# Fitting a minibinder to a molybdopterin-dependent oxidoreductase

The surface to be covered is made of short helical stretches, flanked by loops and strands, with many alanines and a scattering of charged side chains. It belongs to a molybdopterin-dependent oxidoreductase from Rubinisphaera, and the sequence shown may be a single domain of that protein.

Target sequence: MALTITTSDGQSALFDHAALCAFPADCQIEDVSRLFPRRKGRGLRLACLIDSLLSADETIEEVTLKSSSDDFEKRIAYELIADQAVLVYELHGQPLPESAGGPFRLLVPGTTVCGSAELDHCVNVKFLDRIELRLASQTS

The starting design, a helical minibinder of 81 residues: NKKEEEEKLKSEVIFKAKKFFKFYLILKEKYKNNKEALERIKETIKFLLQRLFKKYSKKLSPSFAEQVLKVFEKIIKIINQ

Modelled complex:
Amino acid sequence: MALTITTSDGQSALFDHAALCAFPADCQIEDVSRLFPRRKGRGLRLACLIDSLLSADETIEEVTLKSSSDDFEKRIAYELIADQAVLVYELHGQPLPESAGGPFRLLVPGTTVCGSAELDHCVNVKFLDRIELRLASQTS
Amino acid sequence: NKKEEEEKLKSEVIFKAKKFFKFYLILKEKYKNNKEALERIKETIKFLLQRLFKKYSKKLSPSFAEQVLKVFEKIIKIINQ
């Protein structure tokens, strides 16, 4: 099971559980319950994951978060989630189970009811399998 | 002083590269009995090292960038063993 991330300039990358484990410790949140009291598991700061795909002069204008199994997508300005979004990918040393919204689940704190705002609960995507990044140099 | 600043940047990137290598050694032991996971970890660490080098090489003179590249190549050679 892998998370696919694509950029608007045609780049594509796949991140499975093993790849996410390889990110440095300062990008990892060993227990997300300290940020999300009703959630459990190990997470990776989304900013670290996305930064690994960018050159020094690239920035992200917009992200589209997708779940193929739910036929769901949410489009949002990256700056609204960049500092706070956490990708949960592991529970009890194993890939995040489906019962917890796995294999990948995005969490963002402090969101309102889904459908009520640009930054709302819809960004907490369960069964996340694809992220599409629009580079800022391509906005008009 | 540009030379002093470049020397600090060189030391910084080499320190970070060695941290990636230390993480690789920990993961190599943890996944020693899972060949597929270990190969994926090697690919990912090499990817992160290449990204790190590219970001710093833009800030370094060609001479300093070459010195850093030699360190990165040694680390990657060991990972590929």

Every structure and outcome here comes from computation, and none from measurement at the bench. The starting design has no reliable placement on the target, so we begin without contacts to guide us. All swaps are in the binder.

## 1. Ile41 to Val

What happens if Ile41, in helix 2, is shortened to Val? The variant is predicted to bind worse than the start. Neither has a dependable placement, so contacts cannot tell us why.

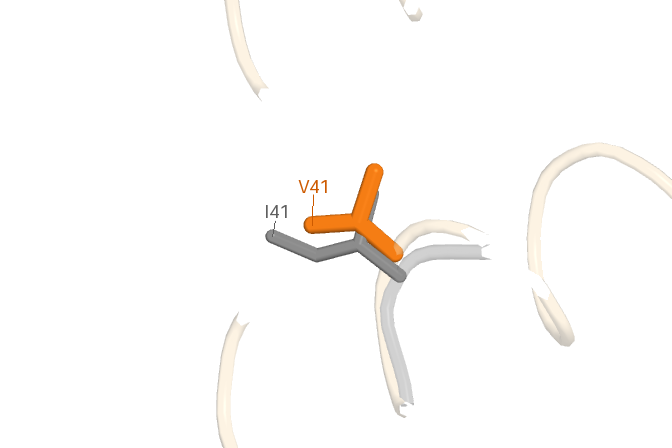
Ile41 to Val, with the old binder laid onto the new pose and the old side chain gray, the new orange; target residues, blue in close-ups, are too distant to appear. Only one of the repeated predictions is pictured each time, with dashes for its possible hydrogen bonds; the text counts only contacts that most of the models share.

## 2. Thr44 to Val

Suppose Thr44, in helix 2, becomes Val, trading a hydroxyl for a methyl: does that help? The calculation disfavors it, and the binder's position stays uncertain.

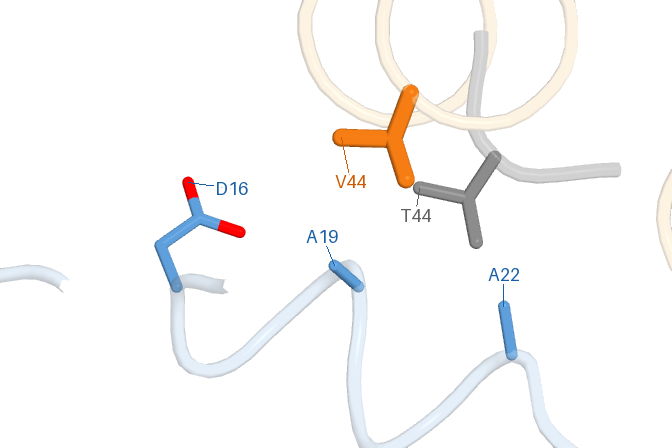
Thr44 to Val, with target Asp16, Ala19 and Ala22.

## 3. Phe47 to Val

How about Phe47 to Val, which replaces a ring in helix 2 with a small branched group? The modelled interaction gets weaker, with no trustworthy contacts to explain it.

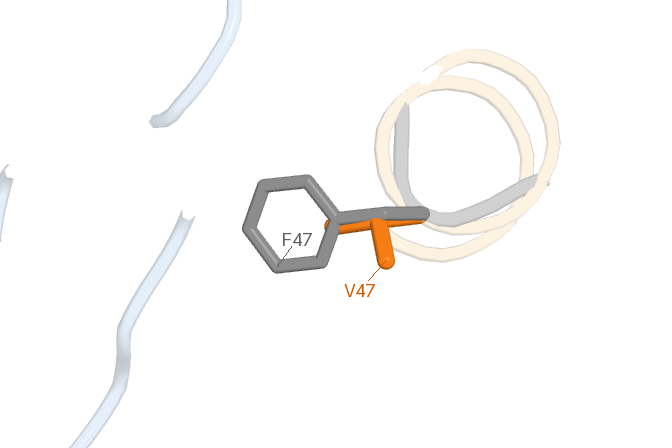
Phe47 to Val, with the old binder laid onto the new pose and no target residue near enough to draw.

## 4. Phe20 to Leu, Leu27 to Ala, Arg51 to His

What if Phe20 to Leu and Leu27 to Ala, in helix 1, join Arg51 to His in helix 2? This variant is predicted to bind more weakly. Its placement is unresolved, and no single swap can be blamed.

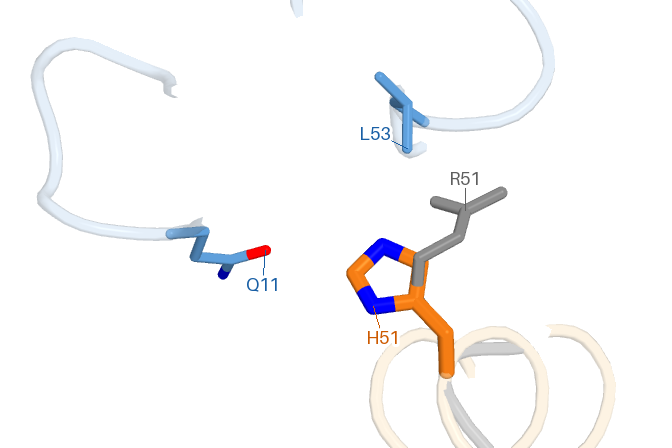
Arg51 to His, with target Gln11 and Leu53 and the old binder laid onto the new pose.

## 5. Leu48 to Ile

Does it matter if Leu48, in helix 2, becomes Ile, moving its branch toward the backbone? The result is inferior by the score. Ile suits helices less well, a possible reason that we have no reliable interface to check.

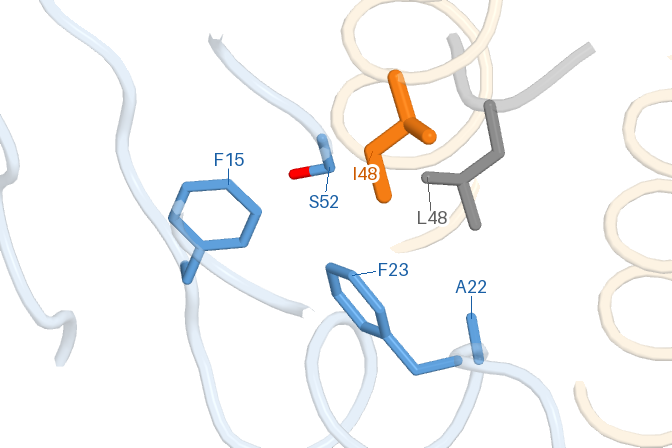
Leu48 to Ile, with target Phe15, Ala22, Phe23 and Ser52.

## 6. Leu27 to Tyr, Arg51 to Ser, Lys58 to Val

What would you expect from Leu27 to Tyr in helix 1, while Arg51 to Ser and Lys58 to Val remove positive charge from helix 2? Predicted binding is worse. The binder finds no definite site, and the cause stays open.

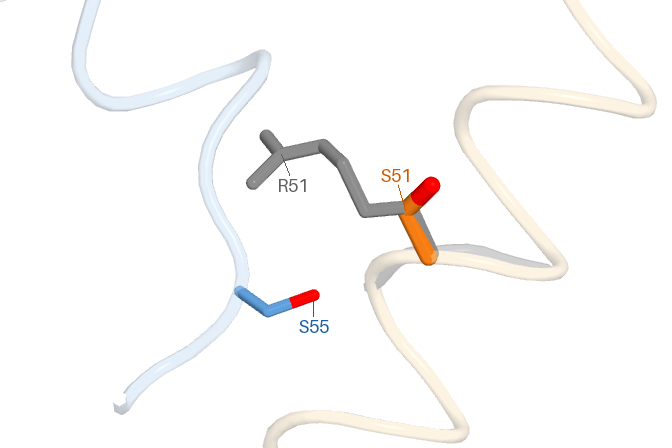
Arg51 to Ser, with target Ser55 and the old binder laid onto the new pose.

## 7. Leu27 to Phe

And Leu27 to Phe, adding a ring to helix 1 with nothing else changed? It is disfavored by the calculation, again without contacts we can interpret.

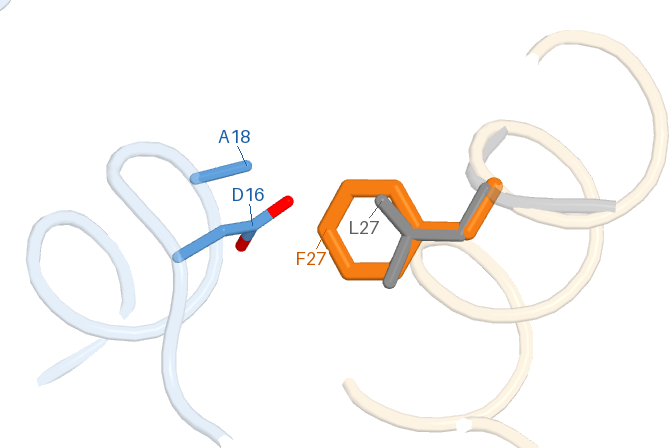
Leu27 to Phe, with target Asp16 and Ala18 and the old binder laid onto the new pose.

## 8. Arg40 to Asn

How does the design respond when long, positive Arg40 in helix 2 becomes short, neutral Asn? It is predicted to bind more weakly. The geometry is too uncertain to tie this to the charge.

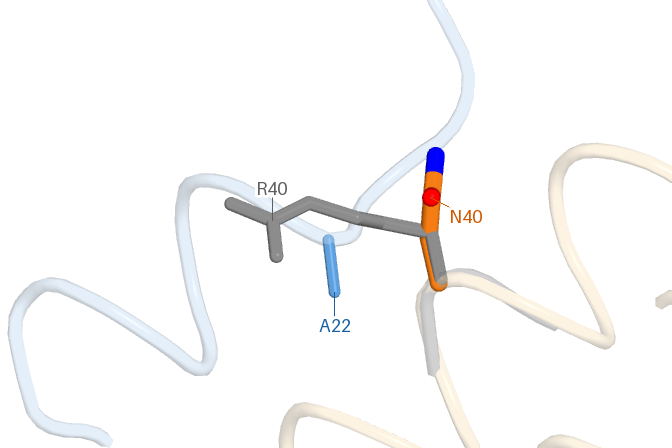
Arg40 to Asn, with target Ala22 and the old binder laid onto the new pose.

## 9. Leu48 to Ala

What about Leu48 to Ala, which suits helix 2 but removes most of the side chain? The modelled interaction weakens, and no clear docking emerges to offer a reason.

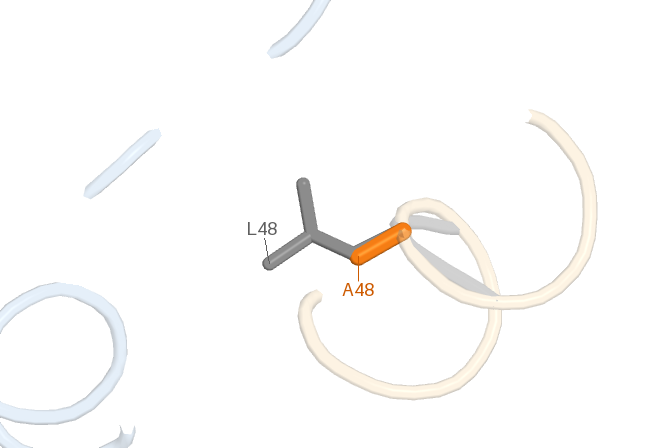
Leu48 to Ala, with the old binder laid onto the new pose and no target residue near enough to draw.

## 10. Phe20 to Met

What follows if Phe20, in helix 1, gives up its rigid ring for the flexible chain of Met? The variant is predicted to bind far more tightly and replaces the start as the best design so far.

The binder now has a defined placement, with helices 1 and 2 against the target. Yet Met20 makes no consistent contact there, so its contacts do not explain the gain. Perhaps Met lets the helices settle in a way Phe does not. Leu at this position came with other swaps and gives no clean comparison.

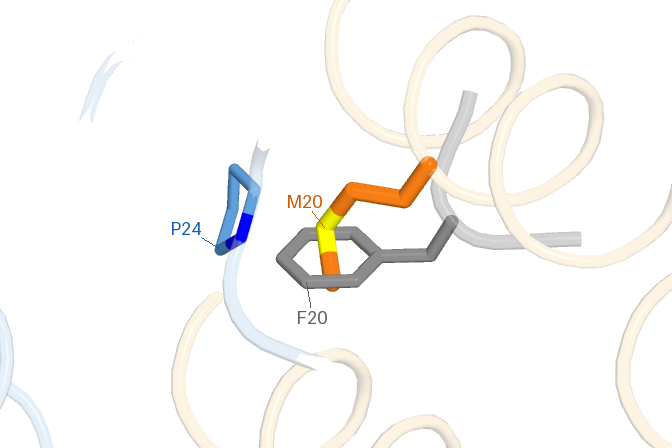
Phe20 to Met, with target Pro24.

## 11. Phe23 to Ser, Leu27 to Met, Arg40 to Glu

In helix 1, binder Phe23 rests on target Ala22, Pro24 and Ala25, and binder Leu27 on target Ala22. Binder Arg40 lies along target Asp16, Ala18 and Ala19, forming a salt bridge to that Asp and a hydrogen bond to the backbone of target Leu14. What do Phe23 to Ser, Leu27 to Met and Arg40 to Glu do together?

The modelled interaction gets much weaker, and the defined placement is lost. Glu40 would plausibly repel target Asp16, though the other swaps may contribute.

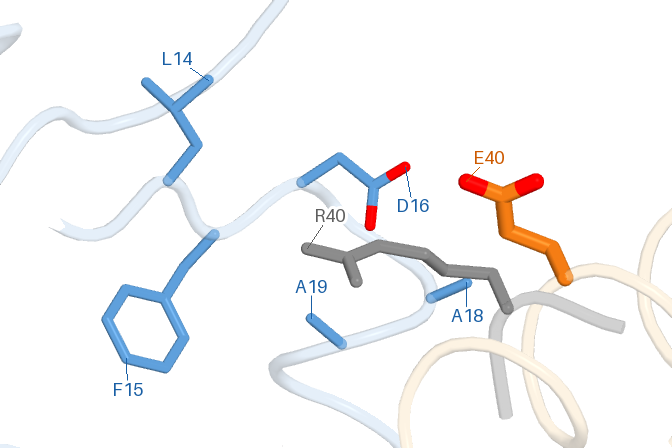
Arg40 to Glu, with target Leu14, Phe15, Asp16, Ala18 and Ala19.

## 12. Arg51 to Asn

Binder Arg51 hydrogen-bonds to the backbone of target Ser52 and Leu54. What changes if it becomes Asn?

Predicted binding is about the same, and the swap is not kept. Asn51 retains the bond to target Leu54 and sits against target Ser52, suggesting that a neutral hydrogen-bond donor can serve here.

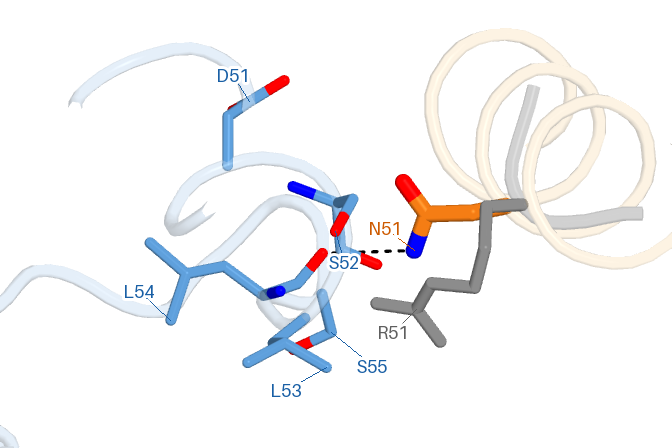
Arg51 to Asn, with target Asp51 through Ser55.

## 13. Phe23 to His, Ile41 to Val, Gln67 to Glu

Binder Phe23 covers target Ala22, Pro24 and Ala25, binder Ile41 meets target Ala18 and Ala22, and binder Gln67, in helix 3, has no lasting target contact. How do Phe23 to His, Ile41 to Val and Gln67 to Glu add up?

The calculation finds them roughly level with the best design so far, which stays. His23 hydrogen-bonds to the backbone of target Cys21 and Phe23 and touches target Ala22. Val41 keeps only target Ala18, and Glu67 gains no steady partner. The swaps could each be neutral, or their effects could cancel.

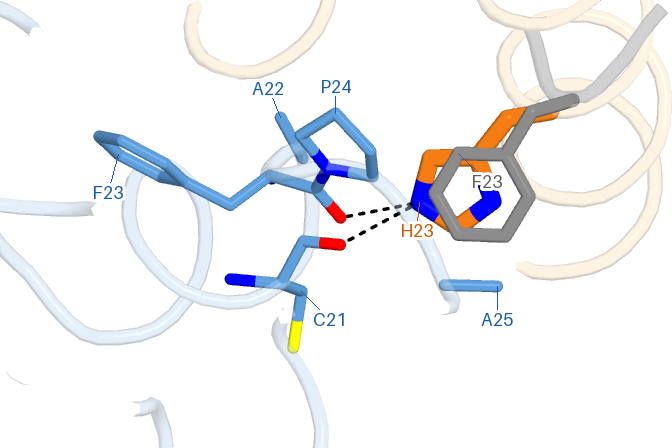
Binder Phe23 to His, with target Cys21 through Ala25.

## 14. Leu27 to Gln

Binder Leu27 leans on target Ala22. What if it becomes Gln, similar in size but polar?

The variant is predicted to bind far worse and can no longer be placed reliably. A likely reason is that burying an amide against an alanine methyl costs hydrogen bonds to water without replacing them.

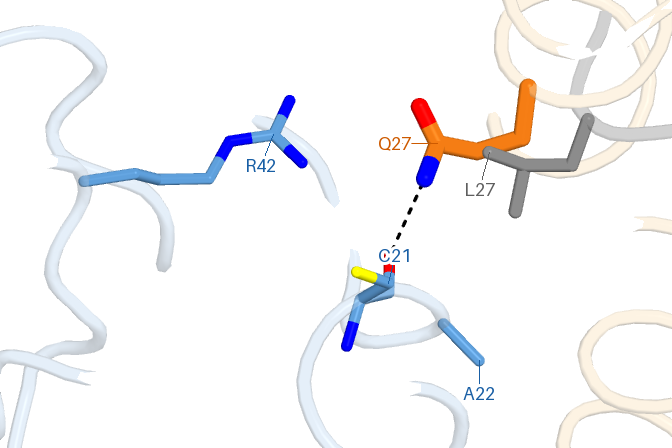
Leu27 to Gln, with target Cys21, Ala22 and Arg42.

## 15. Phe47 to Leu, Leu48 to Ile, Arg51 to Phe

Along helix 2, binder Phe47 touches target Ser52, binder Leu48 touches target Phe23, and binder Arg51 bonds to the backbone of target Ser52 and Leu54. Where do Phe47 to Leu, Leu48 to Ile and Arg51 to Phe take us?

The calculation strongly disfavors them, and the docking becomes uncertain. Phe cannot donate the side-chain hydrogen bonds that Arg and Asn make at position 51, but altered packing at the other two positions could matter as much.

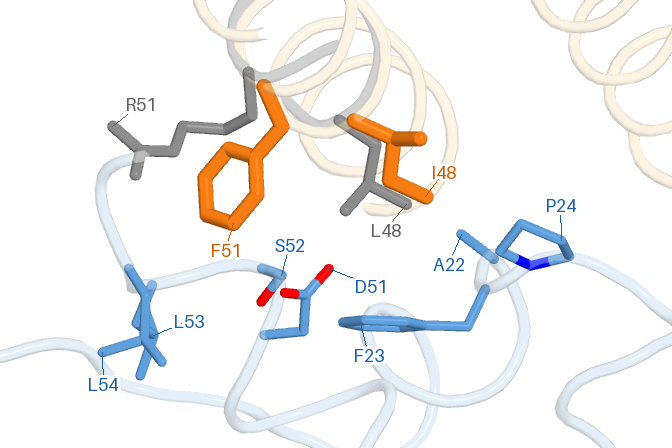
Arg51 to Phe and Leu48 to Ile, with the variant laid onto the earlier design's pose beside target Ala22 through Pro24 and Asp51 through Leu54.

## 16. Thr44 to Val

Binder Thr44 now sits against target Ala19 and Ala22. How does Thr44 to Val fare with Met20 present?

Predicted binding is much weaker, and no dependable interface remains. Val might seem suited to alanines, so the contacts do not explain this. Since it loses in both backgrounds, the hydroxyl may have a role that they do not reveal.

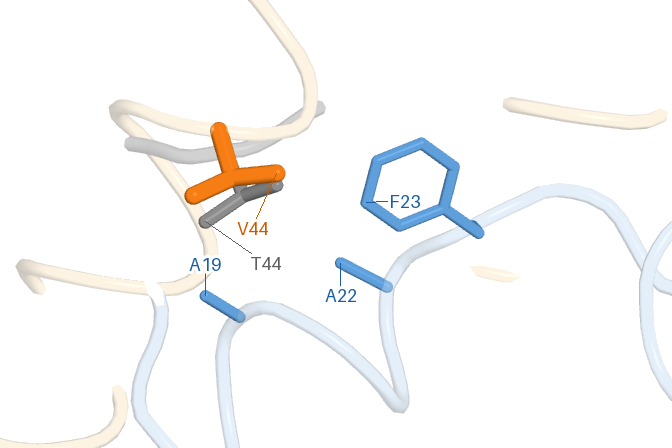
Thr44 to Val, with target Ala19, Ala22 and Phe23.

## 17. Phe23 to His

Binder Phe23 still lies over target Ala22, Pro24 and Ala25. What does Phe23 to His do alone?

This variant is predicted to bind better and becomes the best design so far. His23 touches target Ala22 and hydrogen-bonds to the backbone of target Cys21 and Phe23, so a polar ring probably suits this exposed backbone better than a purely hydrophobic one. In variant 13, Val41, Glu67 or both apparently offset the benefit.

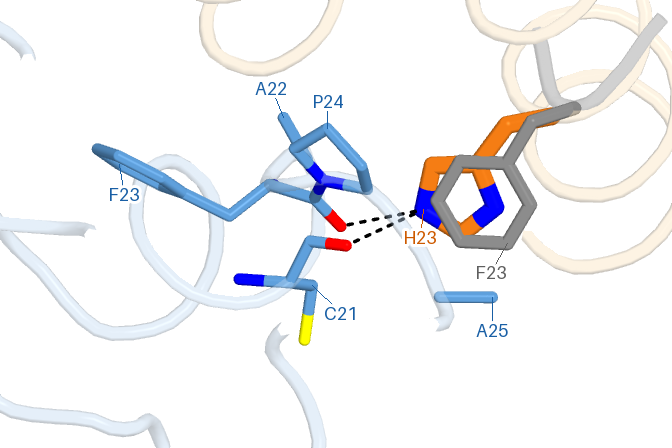
Binder Phe23 to His, with target Cys21, Ala22, Phe23, Pro24 and Ala25.

## 18. Tyr31 to Phe, Glu43 to Gln, Ile45 to Met

Binder Tyr31, in helix 1, only grazes target His17, Cys21 and Glu90. In helix 2, binder Glu43 has no stable target partner, and binder Ile45 meets target Ala22. What comes of Tyr31 to Phe, Glu43 to Gln and Ile45 to Met?

The modelled interaction gets stronger, and all three are kept. Phe31 settles against target His17 and Cys21, Met45 holds target Ala22, and Gln43 remains without a partner. Elsewhere, binder Leu27 reaches target Cys21 and binder Lys30 forms a salt bridge with target Glu90, while binder His23 loses its packing against target Ala22. Removing the hydroxyl may let the ring at position 31 sit closer, but the credit belongs to the set.

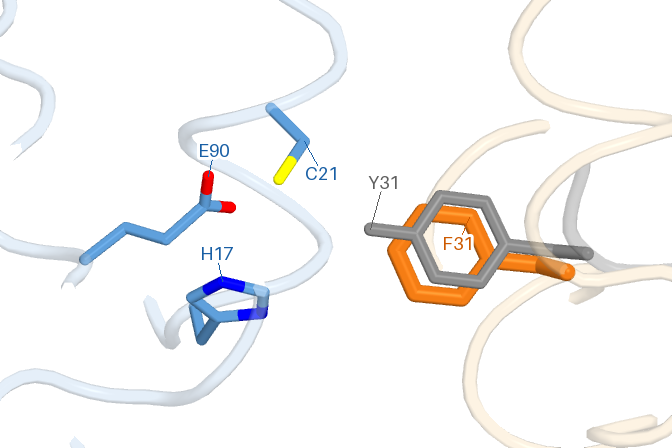
Tyr31 to Phe, with target His17, Cys21 and Glu90.

## The final design and what this target wants

Variant 18 is the best overall, carrying Phe20 to Met, Phe23 to His, Tyr31 to Phe, Glu43 to Gln and Ile45 to Met. It is predicted to bind far better than the start, with a confidently modelled interface.

Final sequence: NKKEEEEKLKSEVIFKAKKMFKHYLILKEKFKNNKEALERIKQTMKFLLQRLFKKYSKKLSPSFAEQVLKVFEKIIKIINQ

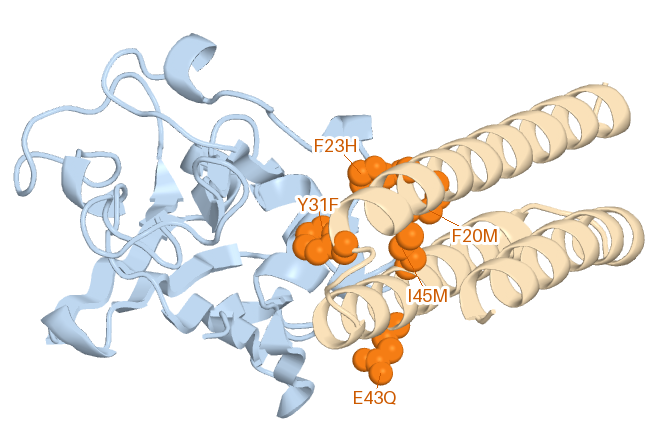
The final complex, with the target pale blue, the binder pale orange and side chains that differ from the start as orange spheres.

The predictions favor hydrophobic cover over the target's alanine-rich stretch. From binder helix 1, Met20 now meets target Pro24, while Leu27 and Phe31 share target Cys21. From binder helix 2, Ile41 covers target Ala18, Met45 target Ala22, and Leu48 target Phe23. Among these sits binder Thr44, preferred over Val despite its alanine neighbors.

They also favor hydrogen-bonding side chains where target backbone is exposed: His at binder position 23, and Arg or Asn at 51, near where binder Phe47 touches target Ser52. Around the edge, binder Lys19, Lys30, Arg40 and Lys55 pair with target Asp26, Glu90, Asp16 and Asp51 respectively, although these lysines are never varied and Lys30 also lies near the like charge of target Arg42.

The clearest things to avoid in the binder, by these predictions, are Phe at 20, Gln at 27 and Val at 44. An acid at 40 and a nonpolar ring at 51 are also suspect, though that evidence comes only from combined swaps.